Designing a minibinder against YbeY

A proline, rigid and nonpolar, sits in a loop of endoribonuclease YbeY from Gammaproteobacteria, just after a phenylalanine. That loop and the strands and helix beside it form the site for a 79-residue minibinder. All structures and outcomes here come from computer prediction, and none has been measured in an experiment.

Target sequence: MNLQVDIKIDVEDKMAMNLVDMKLWLRRAFEASDYKNDAEVSVRVVDEVEIRRLNREFRHQDKITNILSFPAGFIEGFPNNCMMHLGDIIICSEILFREAIEQNKLISEHWAHILVHGMLHLLGFNHTNDAEAVTMENLEIEILTGYGLKNPYEESL

Starting binder sequence: MMTREEKEKKKIREQLEKLLEKLEKQIKELIKILAKLKKNNDDDDDDNDDAIEFLEYRIYQLNRQIRSIKRLIEGMGEE

Predicted starting complex, target first:
Amino acid sequence: MNLQVDIKIDVEDKMAMNLVDMKLWLRRAFEASDYKNDAEVSVRVVDEVEIRRLNREFRHQDKITNILSFPAGFIEGFPNNCMMHLGDIIICSEILFREAIEQNKLISEHWAHILVHGMLHLLGFNHTNDAEAVTMENLEIEILTGYGLKNPYEESL
Amino acid sequence: MMTREEKEKKKIREQLEKLLEKLEKQIKELIKILAKLKKNNDDDDDDNDDAIEFLEYRIYQLNRQIRSIKRLIEGMGEE
Repeated sequence: MNLQVDIKIDVEDKMAMNLVDMKLWLRRAFEASDYKNDAEVSVRVVDEVEIRRLNREFRHQDKITNILSFPAGFIEGFPNNCMMHLGDIIICSEILFREAIEQNKLISEHWAHILVHGMLHLLGFNHTNDAEAVTMENLEIEILTGYGLKNPYEESL
Repeated sequence: MMTREEKEKKKIREQLEKLLEKLEKQIKELIKILAKLKKNNDDDDDDNDDAIEFLEYRIYQLNRQIRSIKRLIEGMGEE
């Protein structure tokens, strides 16, 4: 199954992962999910003001966040051989940069984790209860460590 | 007459058109409800604000689904 990724960079900072690597991580997460349709996703890289506005408007939270995922949702009866729009991912590059420094993580590894995380949300994975959280985290770990990255949920001590 | 490929494409187009009709009915209903809530939105009810935000998100989702299905239908280029 093929994944089409549309990325728009709405910031001039140099903190964002390059487009090739962003698409690669989204594709890796898509392939790990065994999704049954070809799919498309949109990604926007935005500043803190914009992601806070979107979080307030659509998530009822007046908080700064590193990523927002807006799943398009299930469509009953959608044809099996059509491209499914999975939804939108909004990422704040400034916040990811600060988090990587604060957590003593490589910036590229933090981006990879957050992209995989956002993609799994669009694919219907959640962490609304403990069983779902364990399932989603294990898949994130499997994808990242399968490509040689560290387990993002390990404590640095 | 029509080839097998043309028959399959027509069937898929019809499925997409039925989905589109269903989604367009859903979004029209949500827009009516949202407009009613906003018109009655005095500053007296946080629950009303929560409902407005929920509906705005649902309408956003439906708009994205509708646009995607319309692009699929247009890409088929039949007729």

The proline is the target's P79. The binder's first helix lies against the target loop from I75 to P79, while its second runs past the target's F58, H60, F70, H85, D88 and E40. Each step makes one or more changes to the binder and is compared with the working design, the best one so far.

1. What does I12T do, putting a small polar side chain in the first helix beside the target's P79? It outperforms the starting design in silico. Isoleucine only rests against P79, whereas threonine keeps that contact and also hydrogen bonds to the target's N81. Having both a methyl and a hydroxyl probably suits a spot where nonpolar and polar surfaces meet. I12T enters the working design.

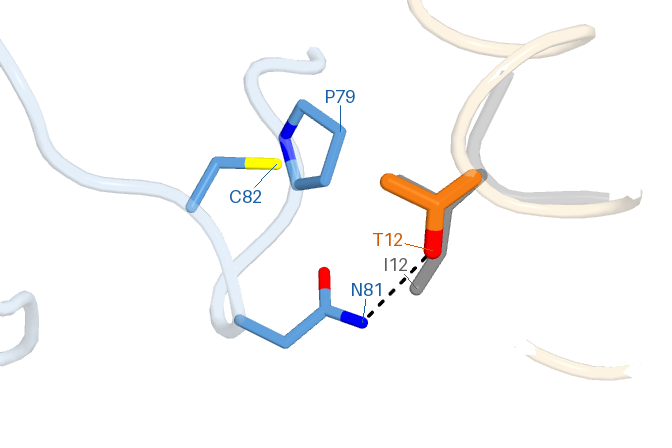
Binder change I12T beside the target's P79, N81 and C82, with the old side chain gray, the new one orange and target residues blue. These views use one predicted model apiece and draw its polar contacts as dashes; a bond that most other predictions lack is treated as absent in the text.

2. How does E53A+R58A fare, trimming two charged residues of the second helix? The pair underperforms in silico and is dropped. Neither E53 nor R58 has a steady hold on the target in the working design. A53 now meets the target's H60, and A58 touches nothing consistently, so the contacts do not explain the loss.

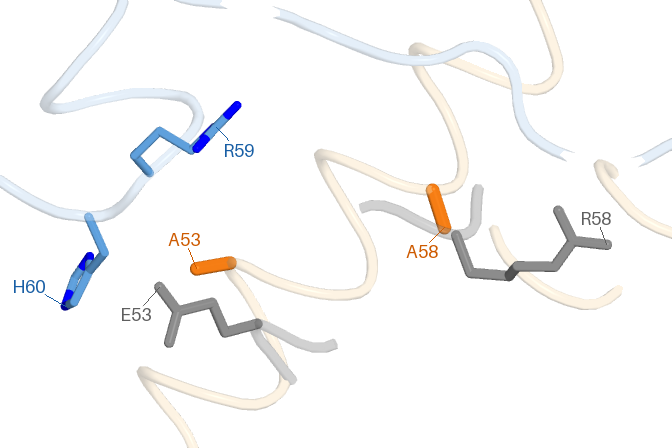
Binder changes E53A+R58A, with the target's R59 and H60.

3. What if Q61M+R71L makes two polar residues of the second helix nonpolar? This variant underperforms by a wide margin in silico. Binder Q61 hydrogen bonds to the backbone of the target's P71, but methionine merely leans on the target's A72. Leucine cannot keep the salt bridge from binder R71 to the target's E40, and binder Y60 also loses its hydrogen bond to the target's D88. The added packing seems a poor trade for these bonds, though the blame cannot be divided between the changes.

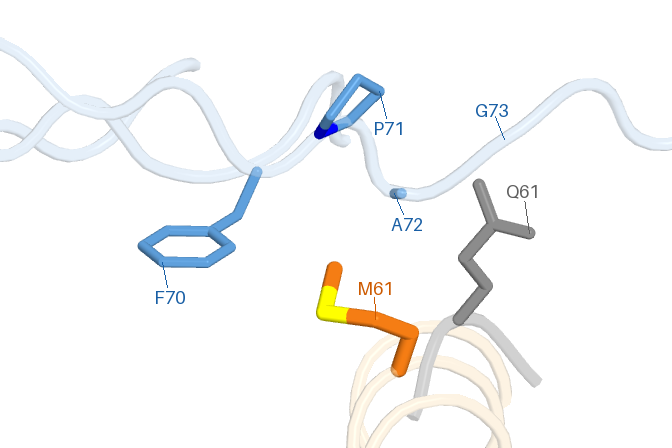
Binder change Q61M, with the target's F70, P71, A72 and G73.

4. Next comes L19I+Q61F, one change in each helix: where does it land? In silico it underperforms the working design. Isoleucine covers the target's I75 and F78 as leucine does. F61 gives up the bond to the target's P71 backbone and lies against the target's E40, S42 and H85, with the binder in a different pose. A large ring may not fit where glutamine sits, but neither change is tested alone.

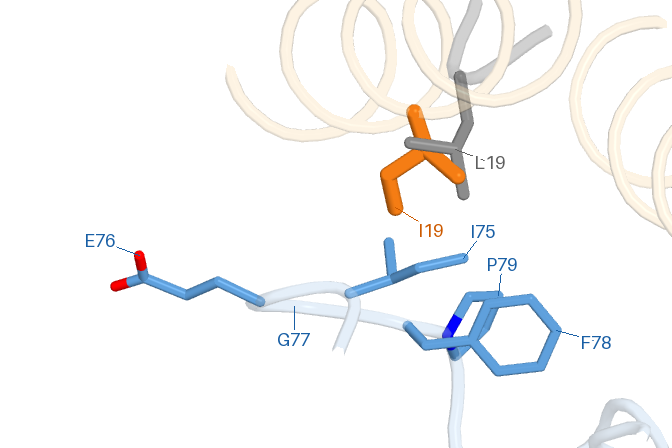
Binder change L19I, with the target loop from I75 to P79.

5. Does it matter if Y57F removes a hydroxyl from the second helix? The variant ties with the working design in silico and is not kept. Either ring only grazes the target's F70 and P71, which suggests that the hydroxyl contributes little here.

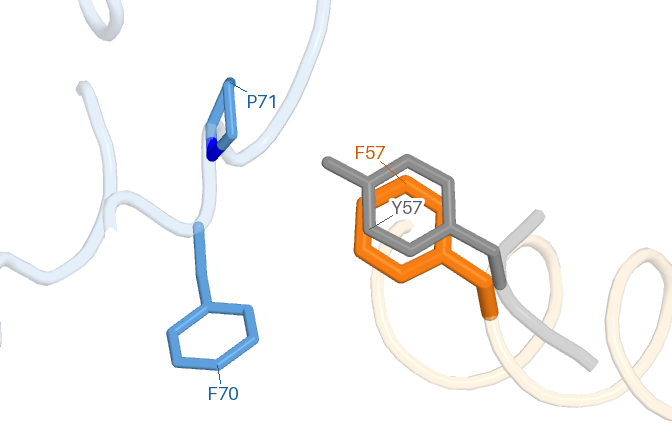
Binder change Y57F, with the target's F70 and P71.

6. What comes of K10I+L19V+E53A, spread over both helices? Performance in silico is about level, so the working design stands. Binder position 10 stays clear of the target, and A53 just brushes the target's E57 and H60. The shorter V19 trades the target's I75 and F78 for G77, while binder L16 picks up F78. A neighbor may thus be covering for the smaller side chain.

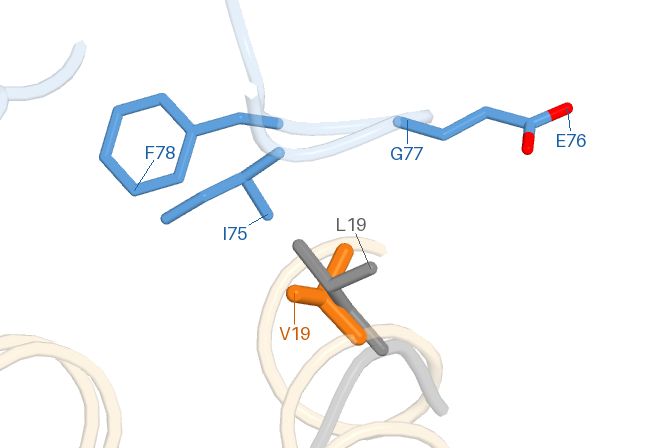
Binder change L19V, with the target's I75, E76, G77 and F78.

7. What happens with Y57F+R67G, both in the second helix? Together they outperform the working design in silico, and both are carried forward. F57 now sits properly against the target's F70, ring on ring, where tyrosine only grazed it. Position 67 makes no steady contact as arginine or glycine. Since Y57F alone is neutral in step 5, the gain appears to need R67G, by itself or in combination, for reasons the contacts leave unclear.

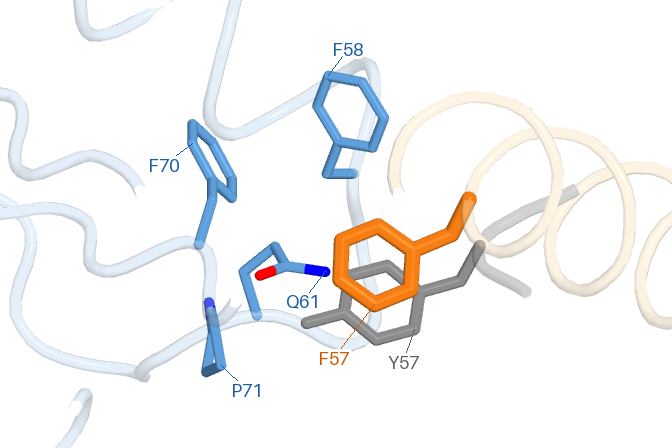
Binder change Y57F, with the target's F58, Q61, F70 and P71.

8. How about E53D+Y60N, which shortens two side chains of the second helix? It underperforms in silico. Binder E53, which in the current working design forms a salt bridge with the target's R59, gives way to an aspartate that hydrogen bonds to the target's H60. Binder Y60 lies on the target's F70 and hydrogen bonds to D88, whereas asparagine only skims the target's F58. Farther along, binder R64 and S68 stop packing against the target's H85, and binder R71 loses the target's E40. The tyrosine may help seat this whole stretch.

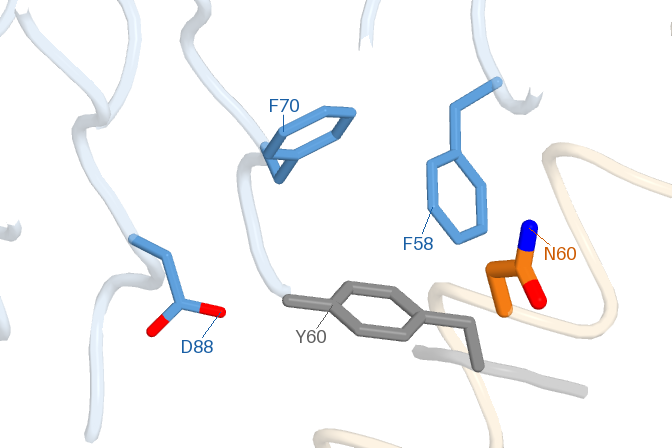
Binder change Y60N, with the target's F58, F70 and D88.

9. And E53S+Y60I+I69V, all in that same helix? This set also underperforms in silico. S53 loses the target's R59, V69 loses a faint touch on the target's F78, and I60 finds no steady partner. The same contacts with the target's H85 and E40 vanish as in step 8. Although both steps also alter position 53, they suggest that position 60 benefits from tyrosine's combination of a ring and a far-reaching hydroxyl.

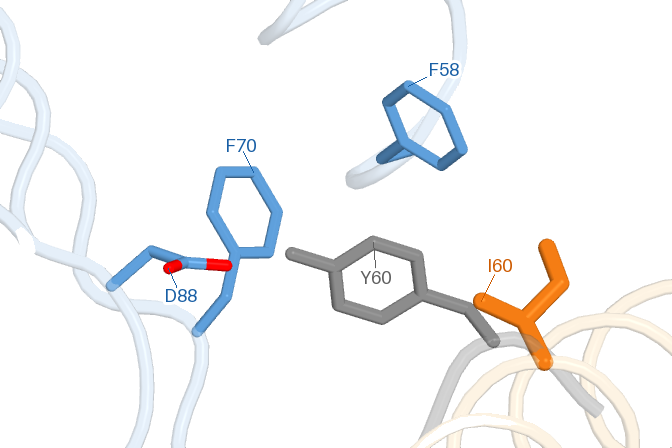
Binder change Y60I, with the target's F58, F70 and D88.

10. What do the two histidines of T12H+Q65H bring, one in each helix? They underperform heavily in silico. H12 loses threonine's bond to the target's N81 and hardly reaches P79, while binder L16 and L19 let go of the target's C82 and I75, respectively. H65 keeps glutamine's hydrogen bonds to the backbone of the target's A72 and G73. The visible damage is along the first helix, but either ring could be disturbing the fit against the loop.

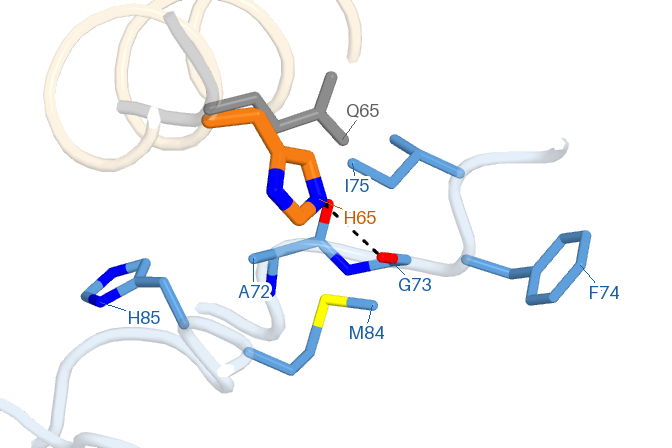
Binder change Q65H, with the target's A72 to I75, M84 and H85.

11. Where does A51L+Q65K+S68H, three enlargements in the second helix, leave the design? It underperforms the working design badly in silico. Position 51 remains off the target. K65 exchanges the bonds to the target's A72 and G73 backbone for a bond to that of F74. Serine 68 simply touches the target's H85, whereas histidine there contacts the target's E40, F78, M83 and H85 and adds hydrogen bonds. A richer set of contacts need not mean stronger predicted binding.

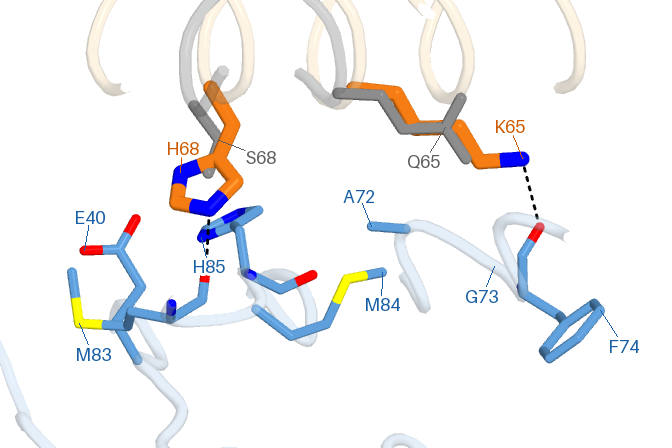
Binder changes Q65K+S68H, with the target's E40, A72 to F74 and M83 to H85.

12. What is the effect of Q15N, which shortens a first-helix amide by one methylene? The design underperforms sharply in silico. Glutamine lies against the target's P79, but asparagine makes no steady contact, and the pose shifts. As this is a lone change, the loss belongs to it, probably because the extra length is needed to reach the proline.

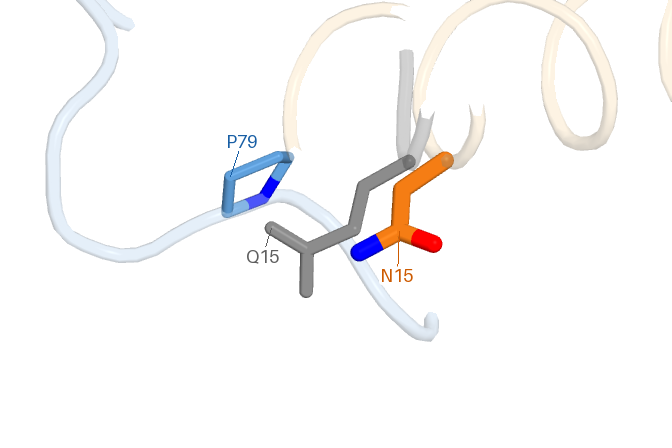
Binder change Q15N, with the target's P79.

13. What follows when Q15L+L16Y+L19R reworks the loop-facing side of the first helix? The result underperforms severely in silico, and the model can no longer place the binder with confidence. In the working design, Q15 and L16 meet the target's P79, L16 also meets C82, and L19 covers the target's I75 and F78. A bulky ring and a charge may be too much for this largely nonpolar patch, but without a reliable pose no culprit can be named.

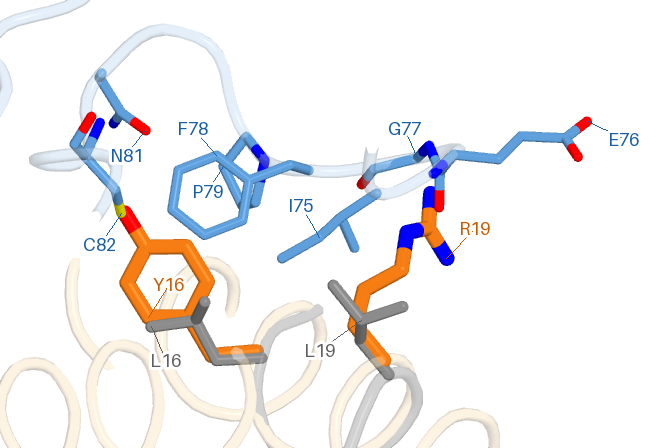
Binder changes L16Y+L19R, laid onto the earlier design's pose, with the target's I75 to P79, N81 and C82.

14. How does the second helix respond to R64K+R71E? In silico, the pair underperforms. K64 keeps the salt bridge to the target's D88 but loses arginine's packing and hydrogen bond with the target's H85, which binder S68 also leaves. E71 cannot pair with the target's E40, since both are acidic. Arginine's flat, branched tip plausibly serves two neighbors better than lysine's amine, though the charge reversal could equally account for the loss.

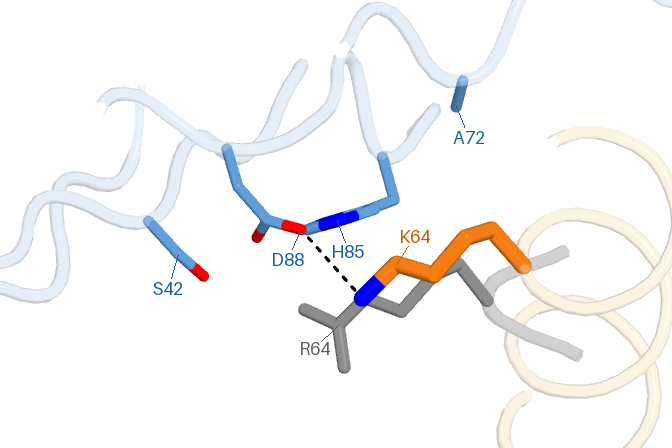
Binder change R64K, with the target's S42, A72, H85 and D88.

15. What does Q65K do by itself? It underperforms the working design by far in silico. Lysine still touches the target's I75, but again swaps the backbone bonds at the target's A72 and G73 for a bond at F74. This change could alone explain step 11, leaving A51L and S68H unjudged. Since histidine keeps those bonds in step 10 within a variant that also does poorly, glutamine's shape may matter along with its bonding.

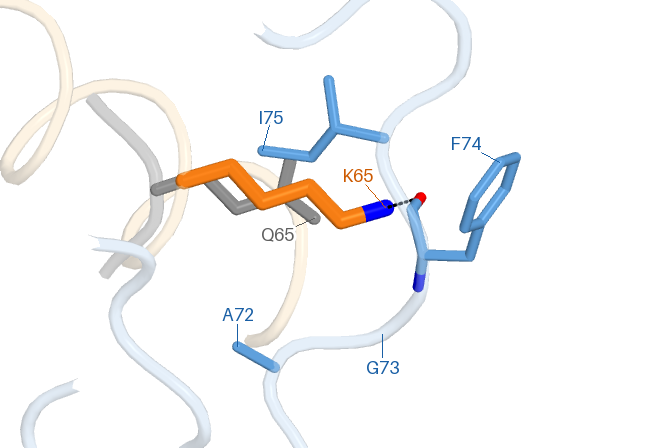
Binder change Q65K, with the target's A72, G73, F74 and I75.

16. What if D49G+D50K+E53A replaces three acids near the start of the second helix? The trio outperforms the working design in silico and joins it. Neither aspartate has a steady contact, and E53 pairs with the target's R59. Afterward that bridge is gone, but K50 and A53 rest against the target's H60, G49 brushes it, and binder D46 hydrogen bonds to it. Binder E56 gains the target's F58, though it also nears the like-charged E57. Less negative charge may let this end settle around H60, but the credit belongs to the set.

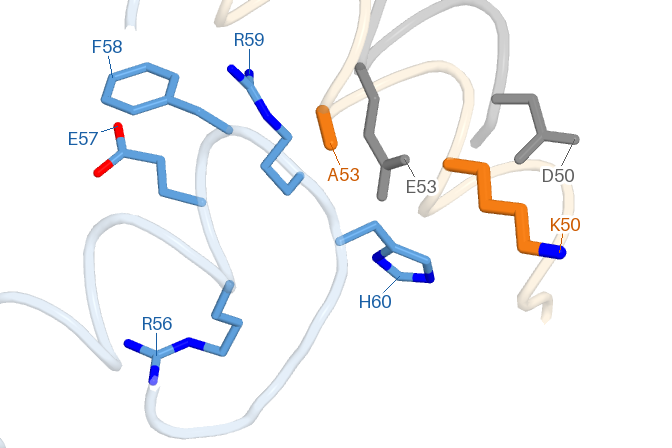
Binder changes D50K+E53A, with the target's R56 to H60.

17. What does E21A+K36A do to the first helix? It performs on a par with the working design in silico and is not kept. Neither position touches the target steadily before or after, consistent with the lack of effect.

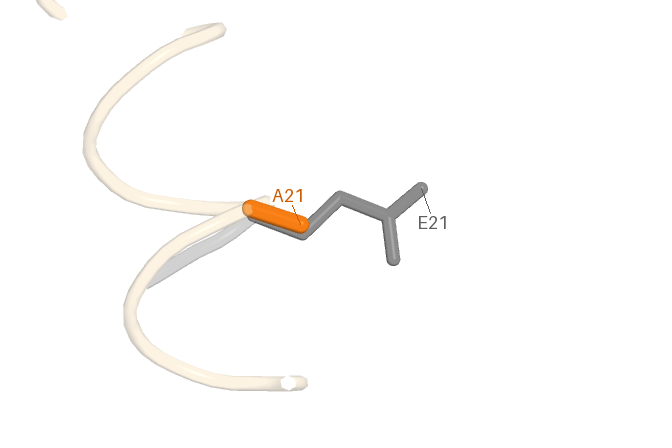
Binder change E21A, with no target residue close enough to be drawn.

The best design overall comes from step 16 and carries I12T+D49G+D50K+E53A+Y57F+R67G. It far outperforms the starting design in silico, and its interface is predicted with confidence.

Final binder sequence: MMTREEKEKKKTREQLEKLLEKLEKQIKELIKILAKLKKNNDDDDDDNGKAIAFLEFRIYQLNRQIGSIKRLIEGMGEE

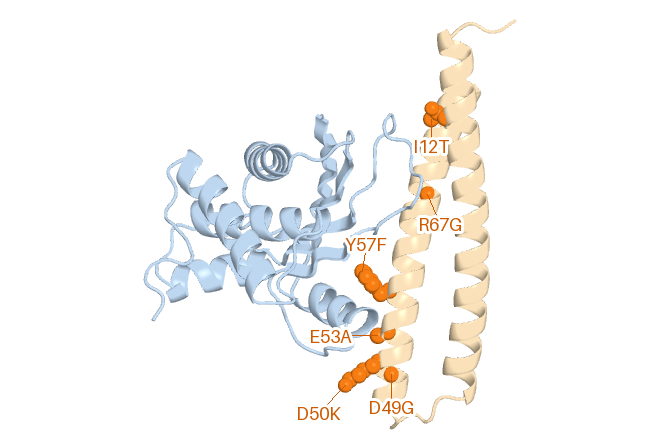
The whole final complex, with the target pale blue, the binder pale orange and side chains that differ from the start as orange spheres.

On the first helix, the predictions favor a close fit to the target's loop: threonine at binder position 12 for P79 and N81, glutamine at 15 to reach P79, and moderately sized nonpolar residues at 16 and 19. On the second, they favor aromatic rings at 57 and 60 against the target's F58 and F70, with Y60's hydroxyl reaching D88. They also favor glutamines at 61 and 65 for the target's backbone from P71 to G73, arginine at 64 for H85 and D88, arginine at 71 for E40, and fewer binder acids near the target's H60. The evidence is clearest for binder positions 12, 15 and 65, and rests mostly on combined changes elsewhere. The predictions discourage shortening Q15, placing lysine at 65, crowding the loop with bulky or charged groups, and trading the central hydrogen bonds and salt bridges for nonpolar packing.